# A nanobody against a DUF922 protein from Acidobacteriota

The starting design is a 123-residue nanobody that sits against a strand, a loop and a helical face of its target, a DUF922 domain-containing protein from Acidobacteriota. All structures and effects on binding here are a prediction model's estimates, not measurements.

Target: MRPNHRLPQNSPLKFVFPKITLAKQFARTRIDFSHFLKRRIFQMAITIRATPSTLTWANFTVTANQILDPADGTLVDAYTSFNYNLPNLPPRKVSGRLYFPDPWNISITPKAQVWTSVTQTAALLSHEQWHYDVGIVTGRALVRRLASASGATMGEMLSILNEAVTLHFHTRAGILQKRYDKDTRHGTNAYYQKIWKDRMTQCLANPKADQIGGFWL

Starting nanobody: QVQLVESGGGLAQAGGSLRLSCAASGRTLSTYNVAWFRQPPGKEREFVAAGPRSWGYSYYADSVKGRFTISRDNAKNTVYLQMNSLKPEDTAVYYCAAAGGLSLSFPGQYDYWGQGTQVTVSS

Backbone model:
């Protein structure tokens, strides 16, 4: 039996504003509330911050030789993956349980190399951008997992974090990276390059995406 | 920049103990997360232990939990790995690593590495 799942709508915040009538409070609250909610949501959320969000060739280290792709042993003209940084801020305690920090900004940065003999074209850069975008989309799935997690001890929270990082940033990202390069023949198959590009564009446009092309994020 | 130097490796008998040291220079370790990794013969580098800095807690691979203890002496700018109840499977080159952010069990999370120290555990 599989449940038919929908993403829950969470709108949990209630606020009281003294010294104005209810009608004035709603009017002011709608203007100030919208501004307040944006600031409060941003400050209370676990987020992915990619710096940059869009690659340029300046983000690439130039190499003297072709790069060995560790996933399949192929020598490639360019190689891109991502680094991630987890800030040190410790879990917070709420009613006897520990929760991941709020706010907590997990950063994604490029790990990118290009062979000196390669012409740095827009098409090649677009291929490498997809490899970097994997960090963003798997990171959003990670963030949703962490946002719903709690534990009784710091040791449990560390275990939860390590398992989530392993699943999203290593296992699932690795499967996606390998499948993309297999289908696109490291960027030389224009048909699959377009298919996967379109899938990633749709995935990036939906911050709650949990799959791309039938693969888990 | 921080430089890391491991010491205290050597030959031990099964059931014995060793204490590894990771001395840092250039910068104080108090602002870094520090971990130990090891590379068994013919295998990839694997996580051993991390901490204690962020969250006040130490984190261990299941294979060493209860036998190994990571500790730190900030006055000596040194991190230790106390290895008790050693097994032949603990034979490896042991590496100390440091990172500025919260870092867990993946080598790629660490920016600074020592040269390694050999630990050999005989039957």
């Amino acid at each position: 039996m599989r449940p038919n799942h929908r993403l829950p709508q969470n709108s949990p915040l209630k606020f009281v504003f003294p010294k104005i009538t209810l009608a004035k409070q709603f009017a002011r609250t709608r203007i100030d509330f919208s501004h307040f909610l944006k600031r409060r949501i941003f400050q209370m959320a676990i987020t992915i911050r990619a710096t940059p969000s869009t690659l340029t060739w300046a983000n690439f280290t130039v190499t003297a030789n072709q790069i060995l792709d560790p996933a399949d042993g192929t020598l490639v003209d360019a190689y891109t993956s991502f680094n991630y940084n987890l800030p040190n801020l410790p879990p917070r305690k709420v009613s006897g349980r520990l929760y991941f920090p709020d706010p907590w900004n997990i950063s994604i940065t490029p790990k990118a190399q290009v062979w000196t003999s390669v012409t740095q074209t827009a098409a090649l850069l677009s291929h490498e951008q997809w490899h970097y975008d994997v960090g963003i989309v798997t990171g959003r799935a990670l963030v949703r997992r962490l946002a719903s997690a709690s534990g009784a001890t710091m040791g449990e929270m560390l275990s939860i974090l390590n398992e989530a990082v392993t699943l999203h940033f290593h296992t699932r990202a690795g499967i996606l990276q390998k499948r993309y390069d297999k289908d696109t023949r490291h960027g030389t198959n224009a048909y699959y390059q377009k298919i996967w590009k379109d899938r990633m564009t749709q995935c990036l446009a939906n911050p709650k995406a949990d799959q791309i092309g039938g693969f888990w994020l | 920049q921080v430089q890391l130097v491991e010491s205290g490796g050597g030959l031990a008998q099964a059931g014995g103990s060793l204490r590894l040291s990771c001395a840092a220079s250039g910068r104080t370790l108090s602002t870094y997360n520090v971990a130990w990794f090891r590379q068994p013969p013919g295998k990839e580098r694997e996580f051993v232990a991390a901490g204690p800095r962020s969250w006040g807690y130490s984190y261990y691979a299941d294979s060493v939990k209860g036998r190994f203890t990571i500790s730190r002496d900030n006055a000596k700018n040194t991190v230790y790995l106390q290895m008790n109840s050693l097994k032949p499977e603990d034979t490896a080159v042991y590496y100390c690593a440091a990172a500025g952010g919260l870092s867990l069990s993946f080598p790629g999370q660490y920016d600074y590495w020592g040269q390694g120290t050999q630990v050999t555990v005989s039957s």

Numbering runs sequentially along each chain, with no antibody scheme. The binder's N33, S54, W55, G100 and L102 all hydrogen-bond to the target's loop residue N88. In CDR2, W55, Y57 and Y59 cover the helical face around target L158, while in CDR3, L104, S105 and F106 follow it from target L161 to H170. Every edit is to the binder, and each round builds on the running best.

## The helical face and the N88 loop

What happens with Y57W/F106L?

The variant is predicted to bind much more weakly. In the starting design, Y57 rests on target M154 and L158, and F106 on target V165, T166 and H170. The model cannot place the variant reliably, so its contacts are unknown and neither edit can be singled out.

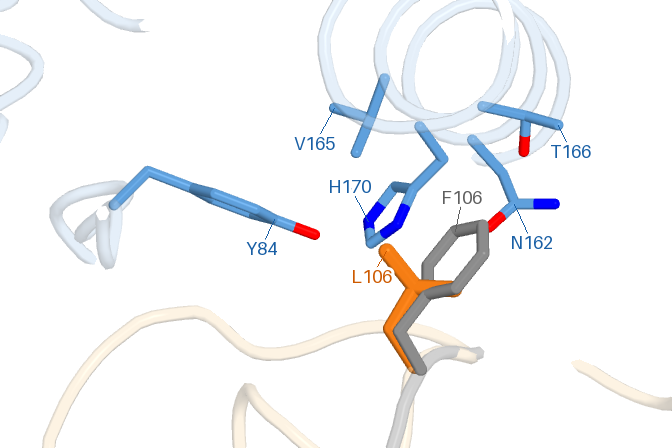
F106L near target V165, T166 and H170, overlaid on the earlier pose, with the old side chain gray, the new one orange and target residues blue. In every panel, a dashed line is a polar contact in that particular model; a bond that most other predictions lack is treated as absent in the text.

How does R53K/L102G fare?

It is computed to be strongly unfavorable. Position 53 only grazes target N88 either way. G102 keeps the backbone pairing with target L86, but loses the leucine's packing on target L86 and W104 and its backbone bond to N88. The binder's W55 and G100 also lose bonds to the loop, suggesting that the leucine steadies this region.

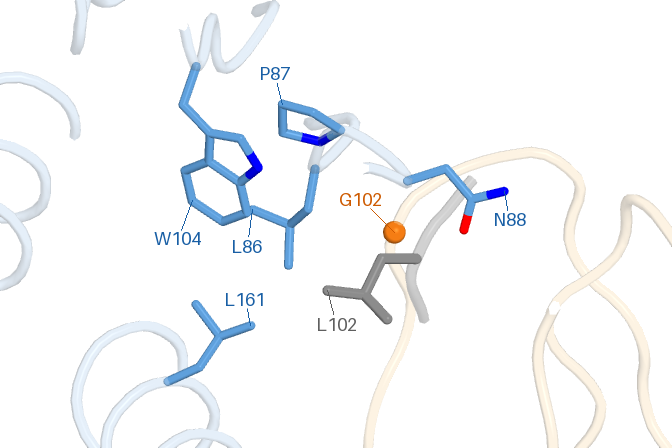
L102G beside target L86, N88 and W104.

And L102Y on its own?

This edit is predicted to be deleterious. Tyrosine still pairs with the backbone of target L86 and packs on L86 and L161. However, hydrogen bonds to target N88 disappear from binder positions 54, 55, 100 and 102, so the larger ring probably fits poorly beside the loop.

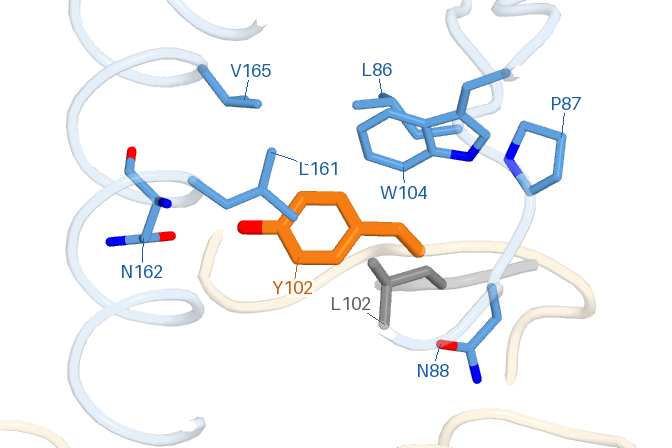
L102Y among target L86, N88, W104 and L161.

What does L102T/L104R/S105K do?

The design is far less likely to bind, by the model. The original residues touch target L86, N88, W104, L161 and N162, and no dependable pose emerges for their replacements. Putting polar and charged groups against a largely nonpolar surface is a plausible cause.

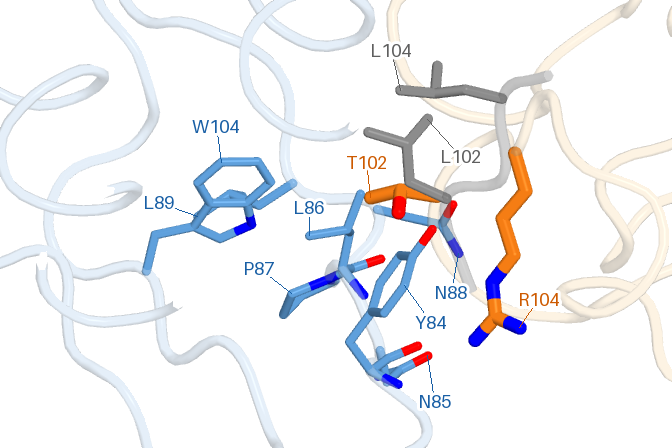
L102T and L104R near target L86, N88 and W104, overlaid on the earlier pose.

Where does P52L/S54A lead?

The pair is predicted to bind more tightly and becomes the running best. P52 has no stable contact, whereas L52 reaches target L158. A54 stays against target N88 without the serine's hydrogen bond, and W55 and Y59 shed some contacts. The added nonpolar packing may outweigh these losses, though the edits are not tested apart.

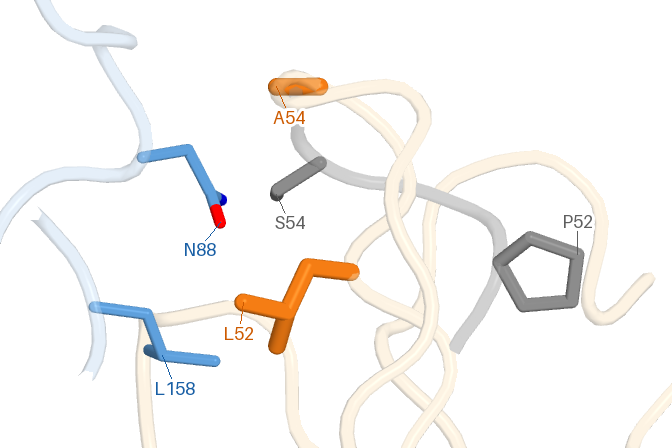
P52L and S54A by target L158 and N88, with the old binder overlaid on the new pose.

## The strand at Y84 and the neighboring helical face

What comes of G101K?

It is computed to be favorable and is carried forward. Glycine only brushes target N85, L86 and N88. Lysine packs on N85 and hydrogen-bonds to the backbone of target Y84. Its long, flexible side chain seems well suited to lying along this polar strand.

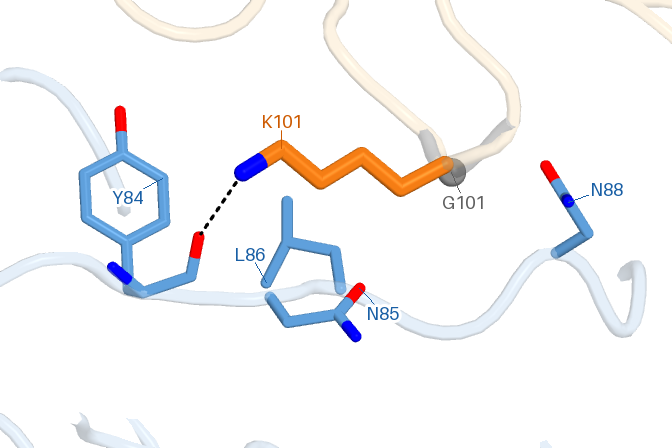
G101K alongside target Y84 and N85.

How does the model judge A54G/L104A/F106L?

These edits are predicted to be strongly deleterious. All three side chains shrink, and packing on target N88, L161 and the patch from N162 to H170 gives way to glancing contact. Hydrogen bonds to target N88 and N162 are also lost, and small gains at binder W55 and L102 apparently cannot compensate.

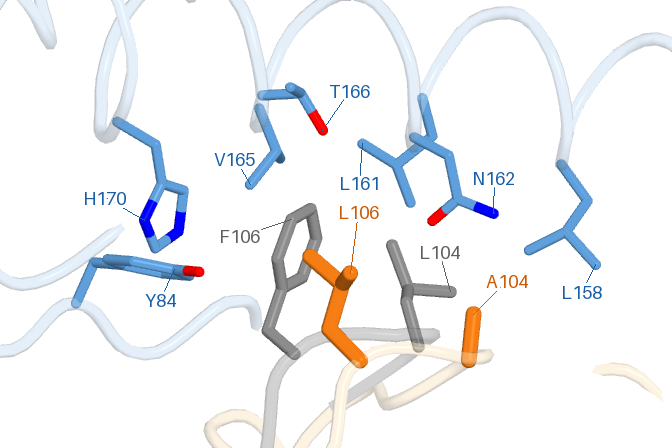
L104A and F106L facing target L161, N162, V165, T166 and H170.

What about S103A/S105T/Q109L?

This design is more likely to bind, by the model, and takes over as the running best. T105 keeps the serine's hydrogen bond to target N162 and adds packing, presumably through its methyl group. L109 stays on target Y84, giving up the glutamine's bond to that backbone. Position 103 has no steady contact either way. The credit belongs to the set.

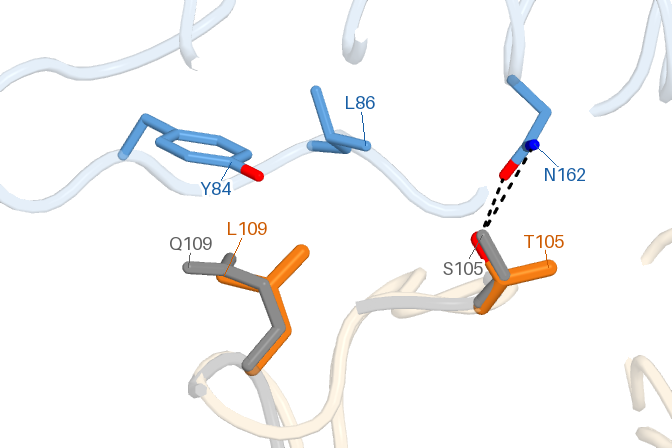
S105T and Q109L next to target N162 and Y84.

What is the effect of K101L/F106T?

The variant is predicted to bind much more weakly. L101 packs on target N85 as lysine does. T106, however, loses the ring's packing on target N162, V165, T166 and H170, merely skimming Y84 and H170, and binder T105 no longer packs on N162. The missing ring is the likelier cause.

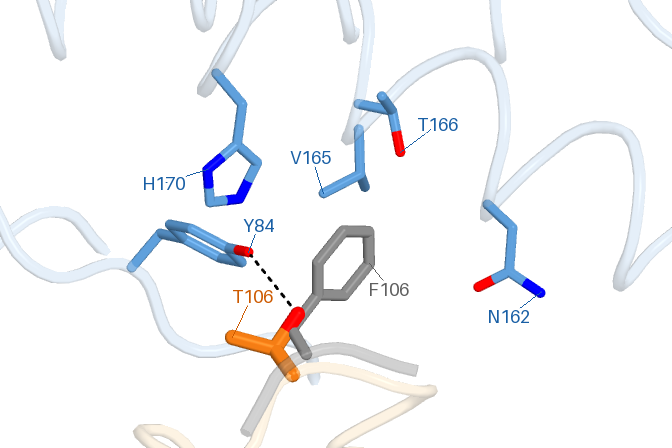
F106T near target Y84, V165, T166 and H170.

How does K101G/T105R/G108D compare?

It is computed to be unfavorable. Restoring glycine removes the packing on target N85, undoing an edit that helped alone. R105 hydrogen-bonds to target T166 instead of N162, and binder F106 also slips off N162. D108 only just reaches target K111, with no sign of a firm salt bridge.

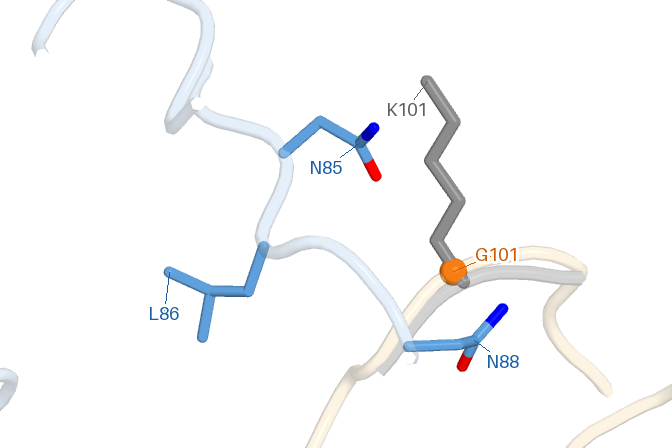
K101G beside target N85, L86 and N88.

## Between L86 and the helical face

What follows from L102I/L104G/L109Y?

The combination is predicted to be highly deleterious. I102 still touches target L86 but loses its backbone bonds to L86 and N88. G104 gives up packing on target L86, L161 and N162, and binder W55 and G100 let go of N88. Y109 adds contact with target V165, apparently too little to offset the rest.

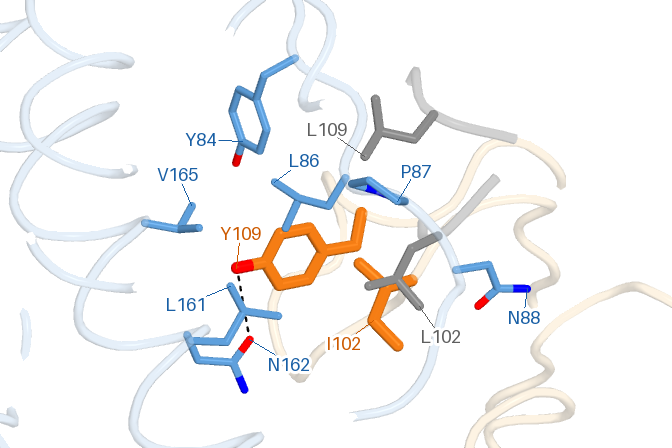
L102I and L109Y near target Y84, L86, N88 and V165.

And L102I/F106T?

This pair is far less likely to bind, by the model. Here I102 keeps both backbone bonds and extends its packing to target P87, N88 and L161, so isoleucine can fit. T106 again leaves the helical patch mostly bare, and binder L104 and T105 lose target N162. That points toward position 106.

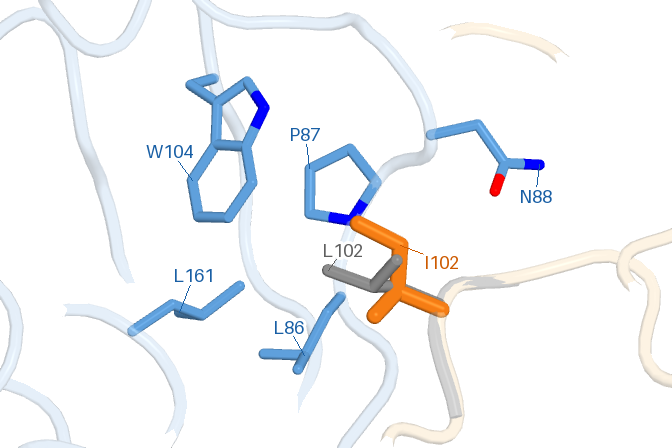
L102I among target L86, P87, N88 and L161, with the old binder overlaid on the new pose.

What does L52I/L104M change?

The pair is predicted to be neutral, and the running best stays. I52 packs on target L158 just as leucine does. M104 keeps target L161 and N162 and trades L86 for L158, while binder W55 loses target M154. Both sites seem to accept a similar nonpolar side chain.

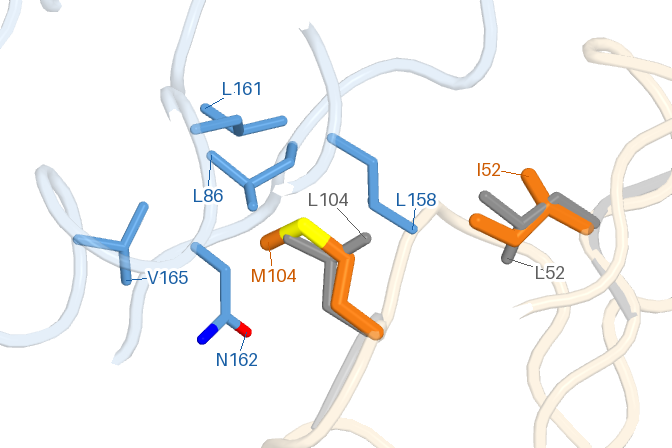
L52I and L104M by target L86, L158, L161 and N162.

## The surface from M154 to H170

How does Y57R fare?

It is also predicted to be neutral and is not kept. Arginine retains the tyrosine's packing on target M154 and L158, though not G155, and binder Y59 and L109 pick up target N162 and L86. Its long carbon chain can presumably stand in for the ring.

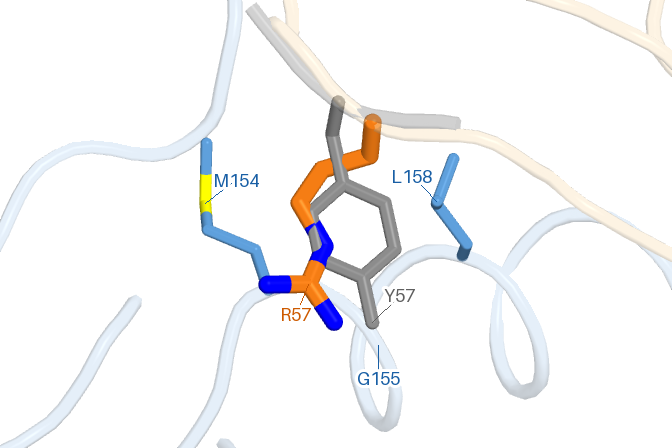
Y57R over target M154, G155 and L158.

What happens with L52W/W55L/K101N?

The design is predicted to bind far more weakly. W55 spans target P90, P91, M154, M157, L158 and L161 and bonds to the N88 backbone, whereas L55 reaches only P90 and M154. W52 still rests on target L158, and N101 hydrogen-bonds to target N85 and packs on L86. Binder G100 and L102 lose their bonds to N88. Removing the broad indole at 55 is a likely contributor.

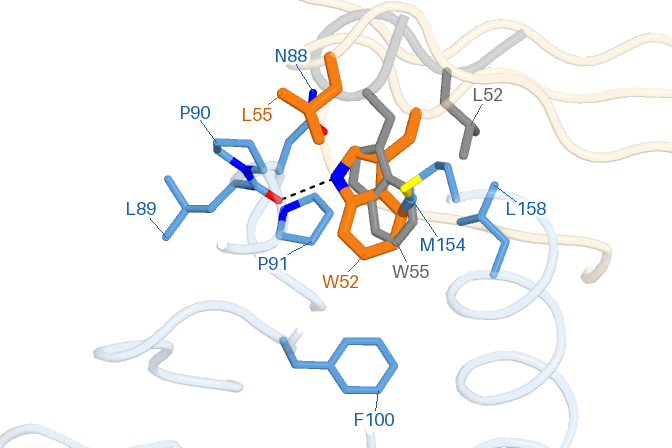
L52W and W55L near target P90, P91, M154 and L158.

What does F106L do alone?

It is computed to be unfavorable. Leucine remains near target N162, V165, T166 and H170 but only grazes what phenylalanine covers. Being nonpolar is apparently not enough here, and this edit probably explains part of the larger losses in the earlier rounds that include it.

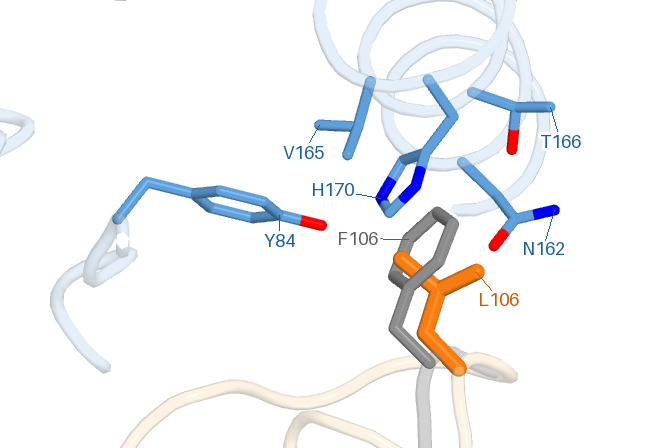
F106L facing target N162, V165, T166 and H170.

How does Y57S/L104Q/L109M turn out?

It is much less likely to bind, by the model. S57 loses target G155 and L158 and hardly reaches M154. Q104 keeps target L161 and N162 but loses L86, while M109 still packs on target Y84. Reduced nonpolar coverage at 57 and 104 is a reasonable explanation, though neither is isolated.

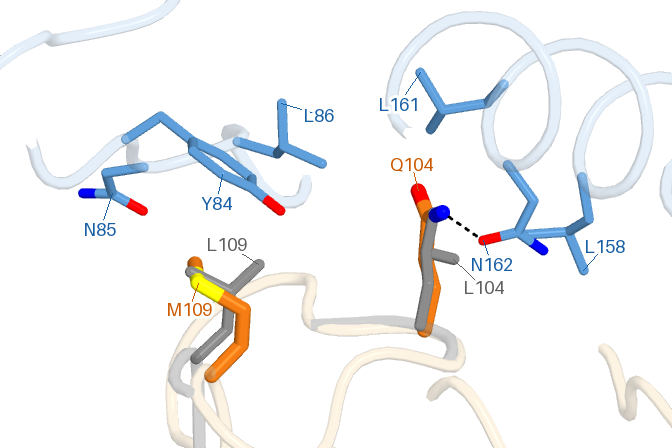
L104Q and L109M near target Y84, L86, L161 and N162.

## What the target wants from a binder

The best design overall carries P52L/S54A/G101K/S103A/S105T/Q109L. It has a confidently modelled interface and is predicted to bind much more tightly than the start.

Final nanobody: QVQLVESGGGLAQAGGSLRLSCAASGRTLSTYNVAWFRQPPGKEREFVAAGLRAWGYSYYADSVKGRFTISRDNAKNTVYLQMNSLKPEDTAVYYCAAAGKLALTFPGLYDYWGQGTQVTVSS

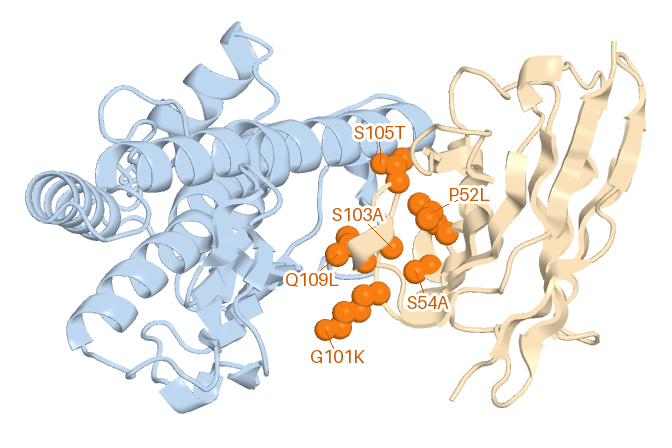
The final complex, with the target pale blue, the binder pale orange and the changed side chains as orange spheres.

The predictions favor broad nonpolar coverage of the helical face. That means tryptophan at binder position 55, bridging to the target's P90 and P91, and phenylalanine at 106 over target V165, T166 and H170. Leucine or isoleucine suits 52, leucine or methionine suits 104, and 57 accepts a long side chain such as tyrosine or arginine.

At the loop and strand, they favor leucine at 102, with its backbone paired to target L86, and intact hydrogen bonds from binder N33, W55, G100 and L102 to target N88. Lysine at 101 helps along target N85. Threonine at 105 against target N162 and leucine at 109 against target Y84 are supported as part of a set.

The clearest things to avoid, by the model, are a smaller side chain at 106 and tyrosine at 102. Shrinking 55, 57, 102 or 104, or placing a long charged residue at 105, also accompanies weaker predicted binding, though only in combination with other edits.